The target was a DUF1934 domain-containing protein from Mycoplasma tauri: MKIIFKSLVKQPNVEDTHVNIEVQANCETFVDDKLNEWKIFTFKESENDIAVRFEISTNKLRIYRDNASLIFELGVKNHNSTIDTSSKTFIPITTLLKSIDFEKNKANYELYIQNKESNSEVLISECFVELEIKK

The starting binder was a nanobody of 118 residues: QVQLVESGGGLVQAGGSLRLSCAASGSISAIHFMGWYRQAPGKQRDFLAVITRVGVTFYADSVKGRFTISRDNAKNTAYLQMNSLKVEDTAVYYCAAVLLVSLDGDYWGQGTQVTVSS

The site lay mostly on the target's strands, where nonpolar residues such as F5, V9, I83, I113 and I124 were accompanied by polar Q11, E45, R65 and S125. The nanobody met it with all three binding loops (CDR1, CDR2 and CDR3) and part of its framework. Residues are numbered sequentially along each chain, without an antibody numbering scheme.

All structures and outcomes here were computed predictions, untested by experiment. Each design was made by mutating the best binder so far, called the reference, and was compared with it.

## Design 1: V56S and L103N

Together, V56S and L103N greatly reduced predicted engagement of the target. In the reference, V56 of CDR2 rested against target I113 and N115, and L103 of CDR3 against target F5. The mutant could not be placed reliably. Losing nonpolar contact was a plausible cause, although the two effects could not be separated.

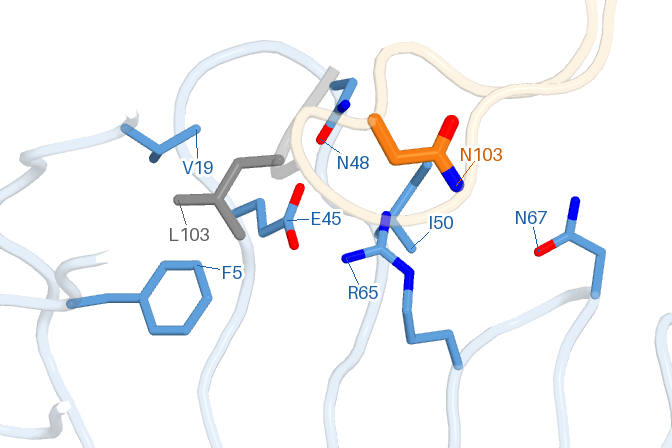
L103N near target F5, E45 and R65, with the old side chain gray, the new one orange and target residues blue. Only one of the repeated predictions is pictured each time, with dashes for its possible hydrogen bonds; some don't hold up in repeat predictions, and the text doesn't count them.

## Design 2: I31M and G105N

With I31M and G105N, binding was expected to decrease. In CDR3, N105 packed against target I50, which glycine had only grazed. In CDR1, however, position 31 lost its backbone hydrogen bond to target Q11, and binder S29, H32 and F33 also lost contacts. These losses may have outweighed the gain, but neither mutation could be blamed alone.

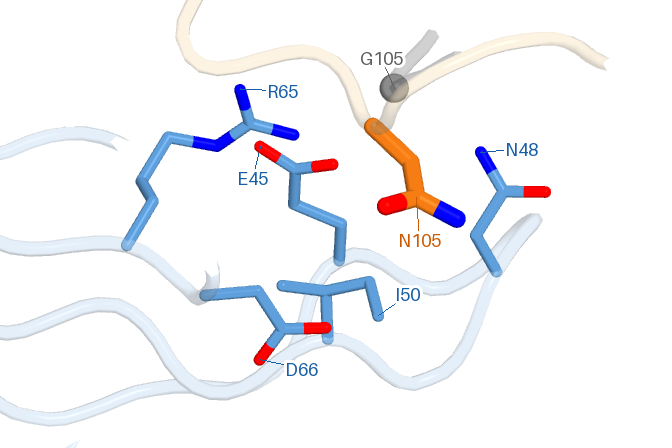
G105N beside target N48, I50 and R65.

## Design 3: V56N

Once V56N was introduced, the modelled interaction weakened sharply. Valine's packing against target I113 and N115 gave way to an uncertain binding arrangement. Asparagine is similar in size but polar, and burying its amide is costly without hydrogen-bond partners, so the position probably needed a nonpolar side chain.

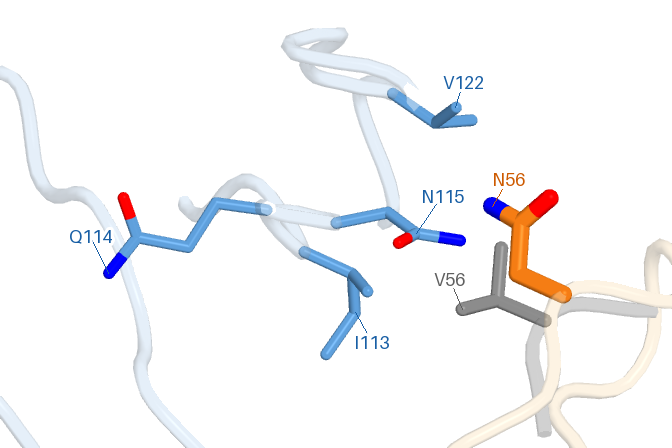
V56N beside target I113, N115 and V122.

## Design 4: L100I

With L100I, the nanobody was predicted to bind less tightly. L100 of CDR3 had lain against target I83, and no dependable placement emerged for the mutant. Isoleucine is as large as leucine but branches nearer the backbone, which suggested that shape mattered here.

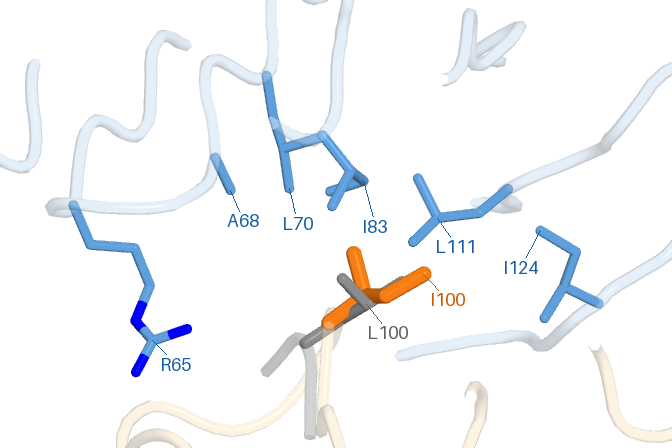
L100I among target L70, I83 and L111.

## Design 5: V54N and V56N

In models of the complex, the variant carrying V54N and V56N bound far less favorably than the reference. These CDR2 valines had covered target V122, I113 and N115; the new contacts were uncertain. Since V56N alone had been very damaging, the result said little about position 54.

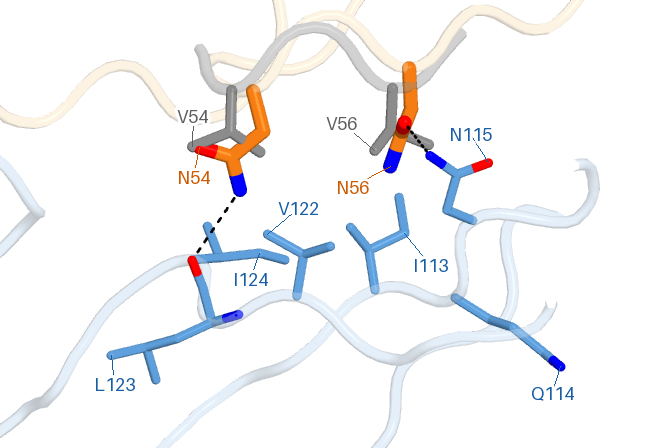
V54N and V56N near target I113, N115, V122 and I124.

## Design 6: L103Y

L103Y left predicted engagement comparable to the reference and was not retained. Tyrosine exchanged leucine's contact with target F5 for packing against target V19 and E45, while binder D106 gained a hydrogen bond to target N67. A different bulky side chain could apparently find compensating contacts.

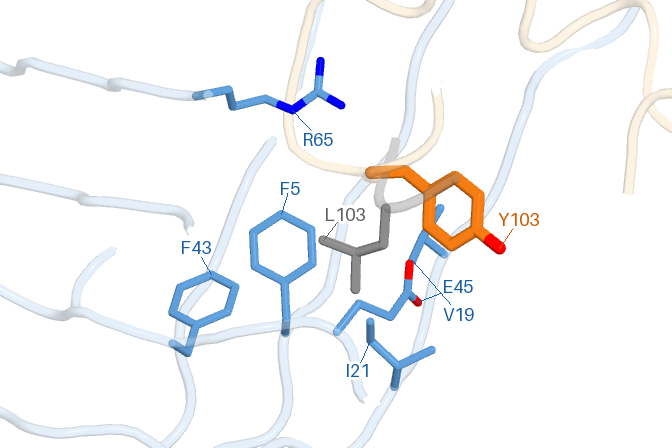
L103Y among target F5, V19 and E45.

## Design 7: L103Q

For the L103Q variant, binding was expected to fall. Leucine had touched target F5, whereas glutamine's position could not be established. Taken with the tolerance of tyrosine, this suggested that position 103 needed a substantial hydrophobic surface, which an aromatic ring supplies and an amide does not.

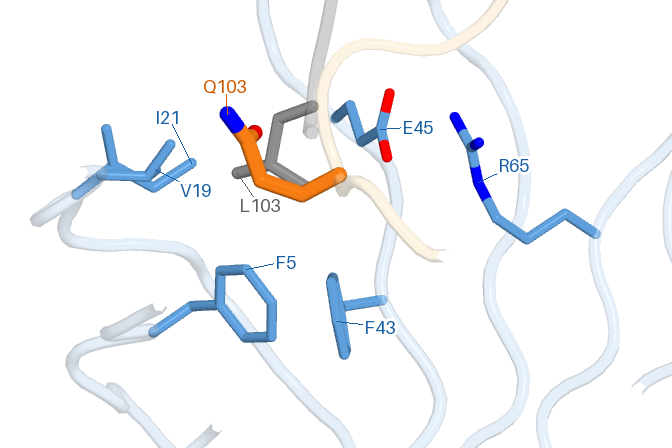
L103Q near target F5, I21 and F43.

## Design 8: D106S

After D106S was introduced, the computed interaction persisted essentially unaltered. The CDR3 aspartate had only brushed target I50 and N67, and serine was similarly peripheral, so there was probably little to lose. The starting binder remained the reference.

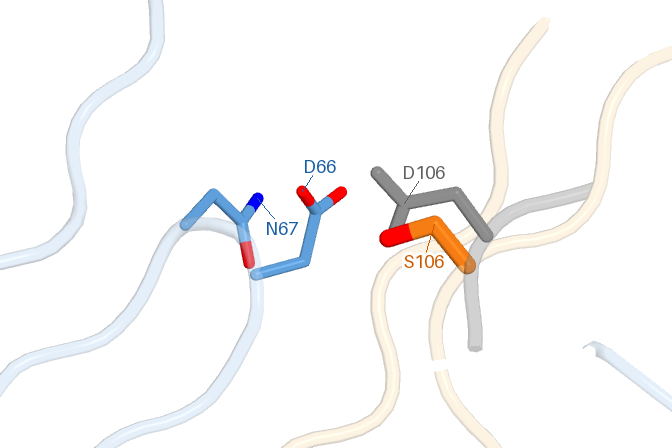
D106S beside target D66 and N67.

## Design 9: F33L

With F33L, the modelled binder appeared to hold the target less tightly. F33 of CDR1 had spanned target I83 and I124, and the leucine variant had no well-defined placement. The shorter, branched side chain may have fitted this nonpolar surface poorly.

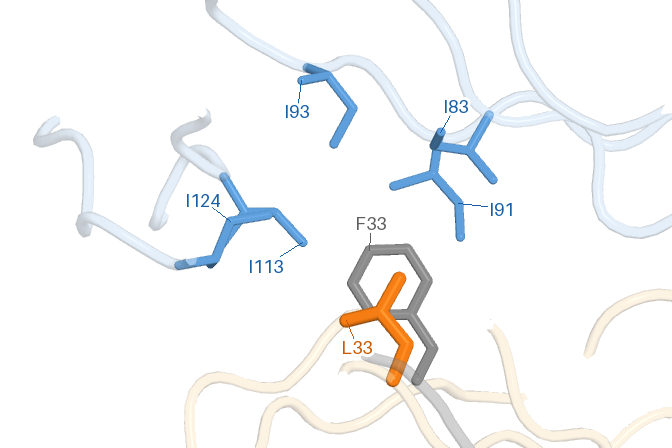
F33L among target I83, I91 and I124.

## Design 10: V101H

The V101H variant bound more favorably in the models and became the reference. Valine in CDR3 had packed only against target V9. Histidine kept that contact, reached target Y109, L111 and C127, and formed hydrogen bonds to target Y109 and S125. Its ring, which combines a flat face with polar nitrogens, seemed well suited to nonpolar surroundings dotted with hydroxyl groups. Binder L103 also gained packing against target F43, and binder D106 a hydrogen bond to target N67.

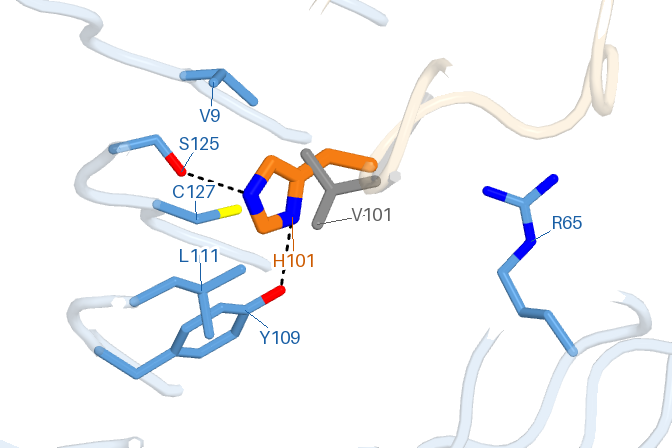
V101H among target V9, Y109, L111, S125 and C127.

## Design 11: V56Q and L103T

The combined effect of V56Q and L103T was a large drop in predicted engagement. Binder V56 had contacted target I113 and N115, and binder L103 had nestled among target F5, I21, F43 and E45. No trustworthy arrangement emerged for the mutant. The loss was consistent with earlier polar replacements, though neither mutation was isolated.

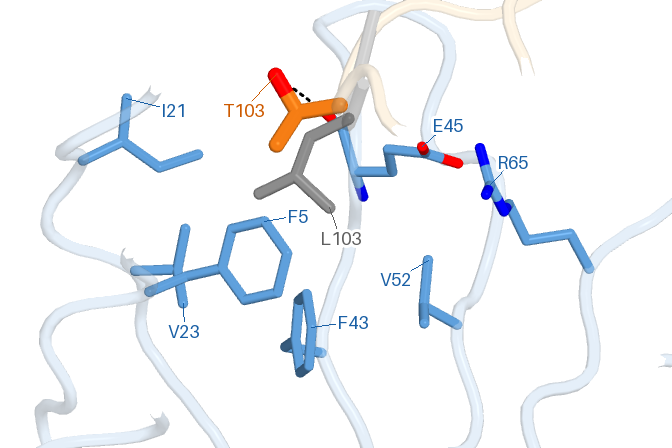
L103T near target F5, I21, F43 and E45.

## Design 12: S102T

With S102T, binding was expected to increase, and the mutation was carried forward. This CDR3 position kept its backbone hydrogen bond to target R65 and added packing against target V19, presumably through threonine's extra methyl group. Binder H101 also gained a backbone hydrogen bond to target S7.

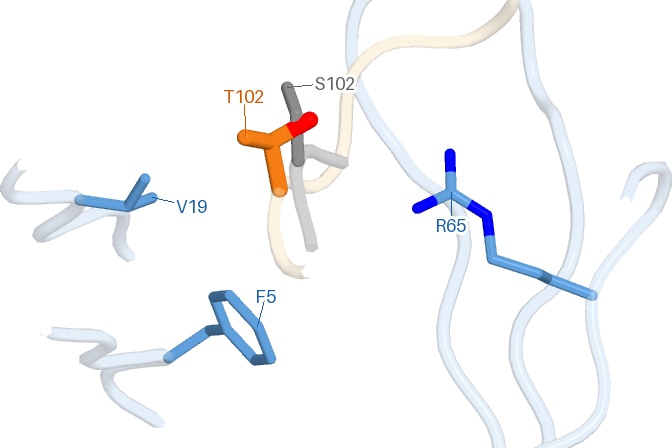
S102T beside target F5, V19 and R65.

## Design 13: H32L

Once H32L was introduced, the predicted interaction became much weaker. H32 of CDR1 had both packed against and hydrogen-bonded to target Q11 and S125. A leucine side chain cannot form such bonds, which may have mattered in this reference, but the mutant complex was too uncertain to reveal a cause.

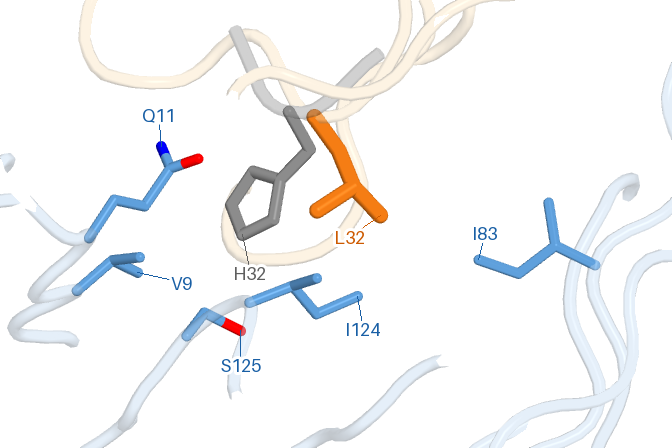
H32L near target Q11, I124 and S125.

## Design 14: L100V

With L100V, the nanobody was computed to bind far less tightly. Valine touched target L111 in place of I83. In CDR1, hydrogen bonds from I31 to target Q11 and from H32 to target S125 disappeared, as did F33's contact with target I124. Shortening this CDR3 residue thus seemed to unsettle another loop.

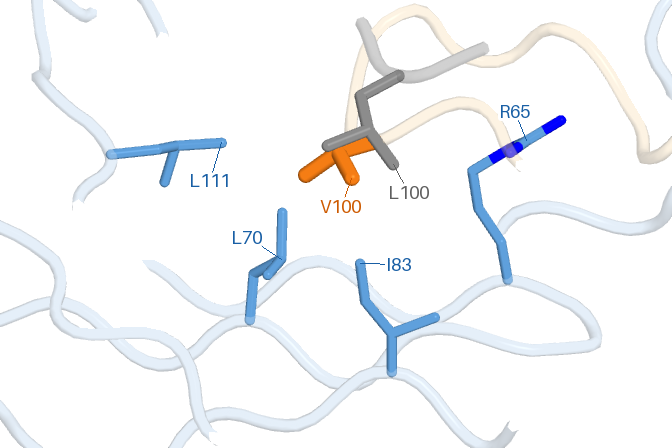
L100V among target L70, I83 and L111.

## Design 15: V54Q and V98I

In the modelled complex, the variant with V54Q and V98I bound more favorably, and both mutations joined the reference. Q54 kept valine's contact with target V122 and traded target P12 for I124. Position 98 in CDR3 scarcely met the target before or after, while binder V50 gained packing against target T85. The direct changes were clearer at position 54, but neither mutation was tested alone.

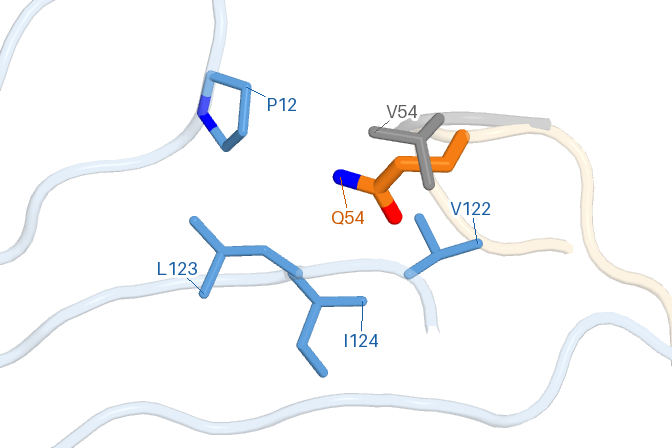
V54Q near target P12, V122 and I124.

## Design 16: H32L

Made in the updated reference, H32L left predicted engagement about level and was not retained. Leucine still packed against target Q11 but lost histidine's contacts with target S125, and binder V50 parted from target T85. In possible compensation, binder S29 and A30 gained backbone hydrogen bonds to target T17, binder F33 reached target I113, and binder D104 no longer lay close to the like-charged target E45. The cost of H32L therefore seemed to depend on the surrounding sequence.

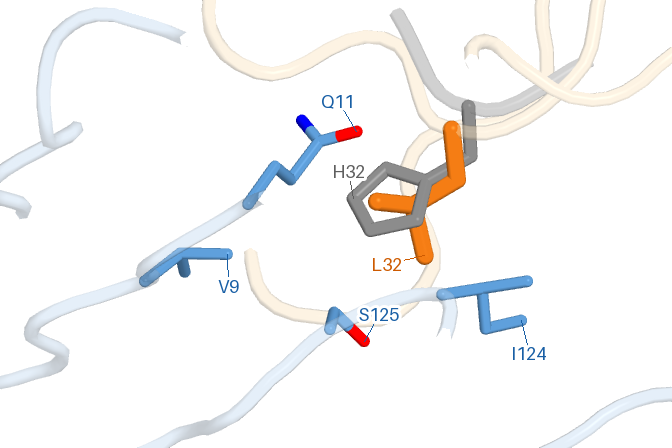
H32L beside target V9, Q11 and S125.

## Design 17: L100A

For L100A, binding was expected to decline. Alanine gave up target I83 for contact with target Q11 and a backbone hydrogen bond to target S125. The nanobody shifted, and CDR1 gained some contacts while losing others. As with isoleucine and valine, the likely problem was a failure to reproduce leucine's fit, although the contacts did not explain why valine cost more.

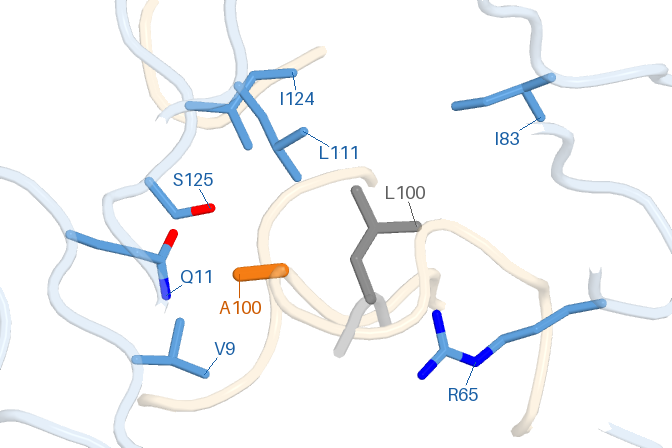
L100A near target Q11, I83 and S125.

## Design 18: F33M

After F33M was introduced, the modelled interaction stayed about as strong, and the reference was kept. Methionine retained contact with target I83 but not I91 or I124, and binder V50 lost its packing against target T85. A flexible chain may have adapted better than leucine had in an earlier reference, but the contacts alone did not account for this tolerance.

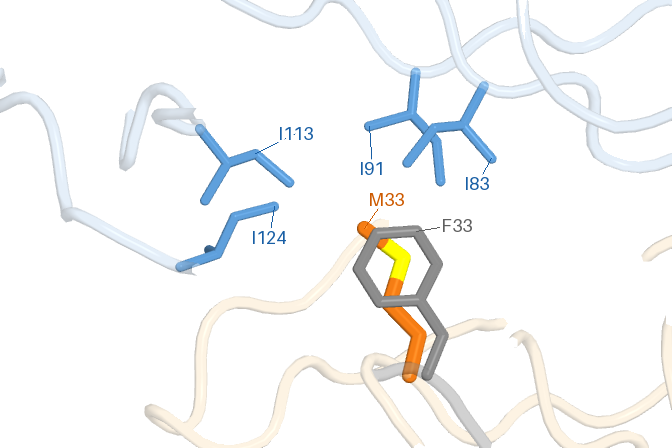
F33M among target I83, I91 and I124.

## The resulting binder

The best binder overall was design 15, which carried V54Q, V98I, V101H and S102T and was predicted to bind far better than the starting nanobody.

Its sequence was: QVQLVESGGGLVQAGGSLRLSCAASGSISAIHFMGWYRQAPGKQRDFLAVITRQGVTFYADSVKGRFTISRDNAKNTAYLQMNSLKVEDTAVYYCAAILLHTLDGDYWGQGTQVTVSS

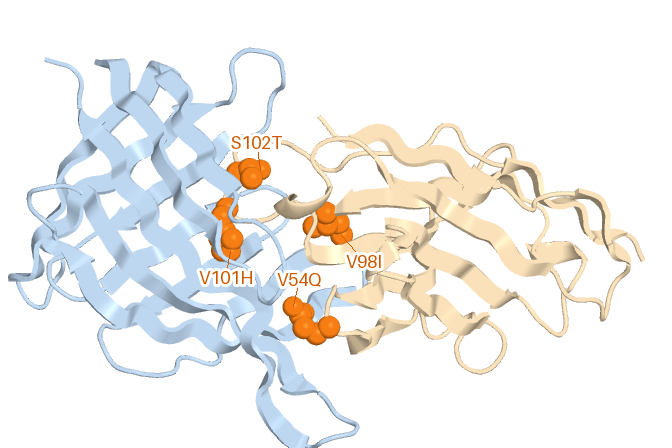
The final complex, with the target pale blue, the binder pale orange and side chains that differ from the start as orange spheres.

The predictions favored a binder that covered the target's nonpolar strands closely and paired with the polar groups among them. In CDR3, this meant leucine at 100 against target I83, histidine at 101 bonding to target Y109 and S125, threonine at 102 against target V19, and a bulky, largely hydrophobic residue at 103, either leucine or tyrosine.

In CDR1, they favored phenylalanine or methionine at 33, with histidine the safer choice at 32, beside target Q11 and S125. In CDR2, they favored valine at 56, and glutamine at 54 when accompanied by I98 in CDR3. Binder Y37, F47, R53 and F58 also formed part of the interface but were never varied.

The changes to avoid, according to the models, were polar replacements at 56, smaller or differently branched residues at 100, leucine at 33, and glutamine, and possibly smaller polar residues, at 103.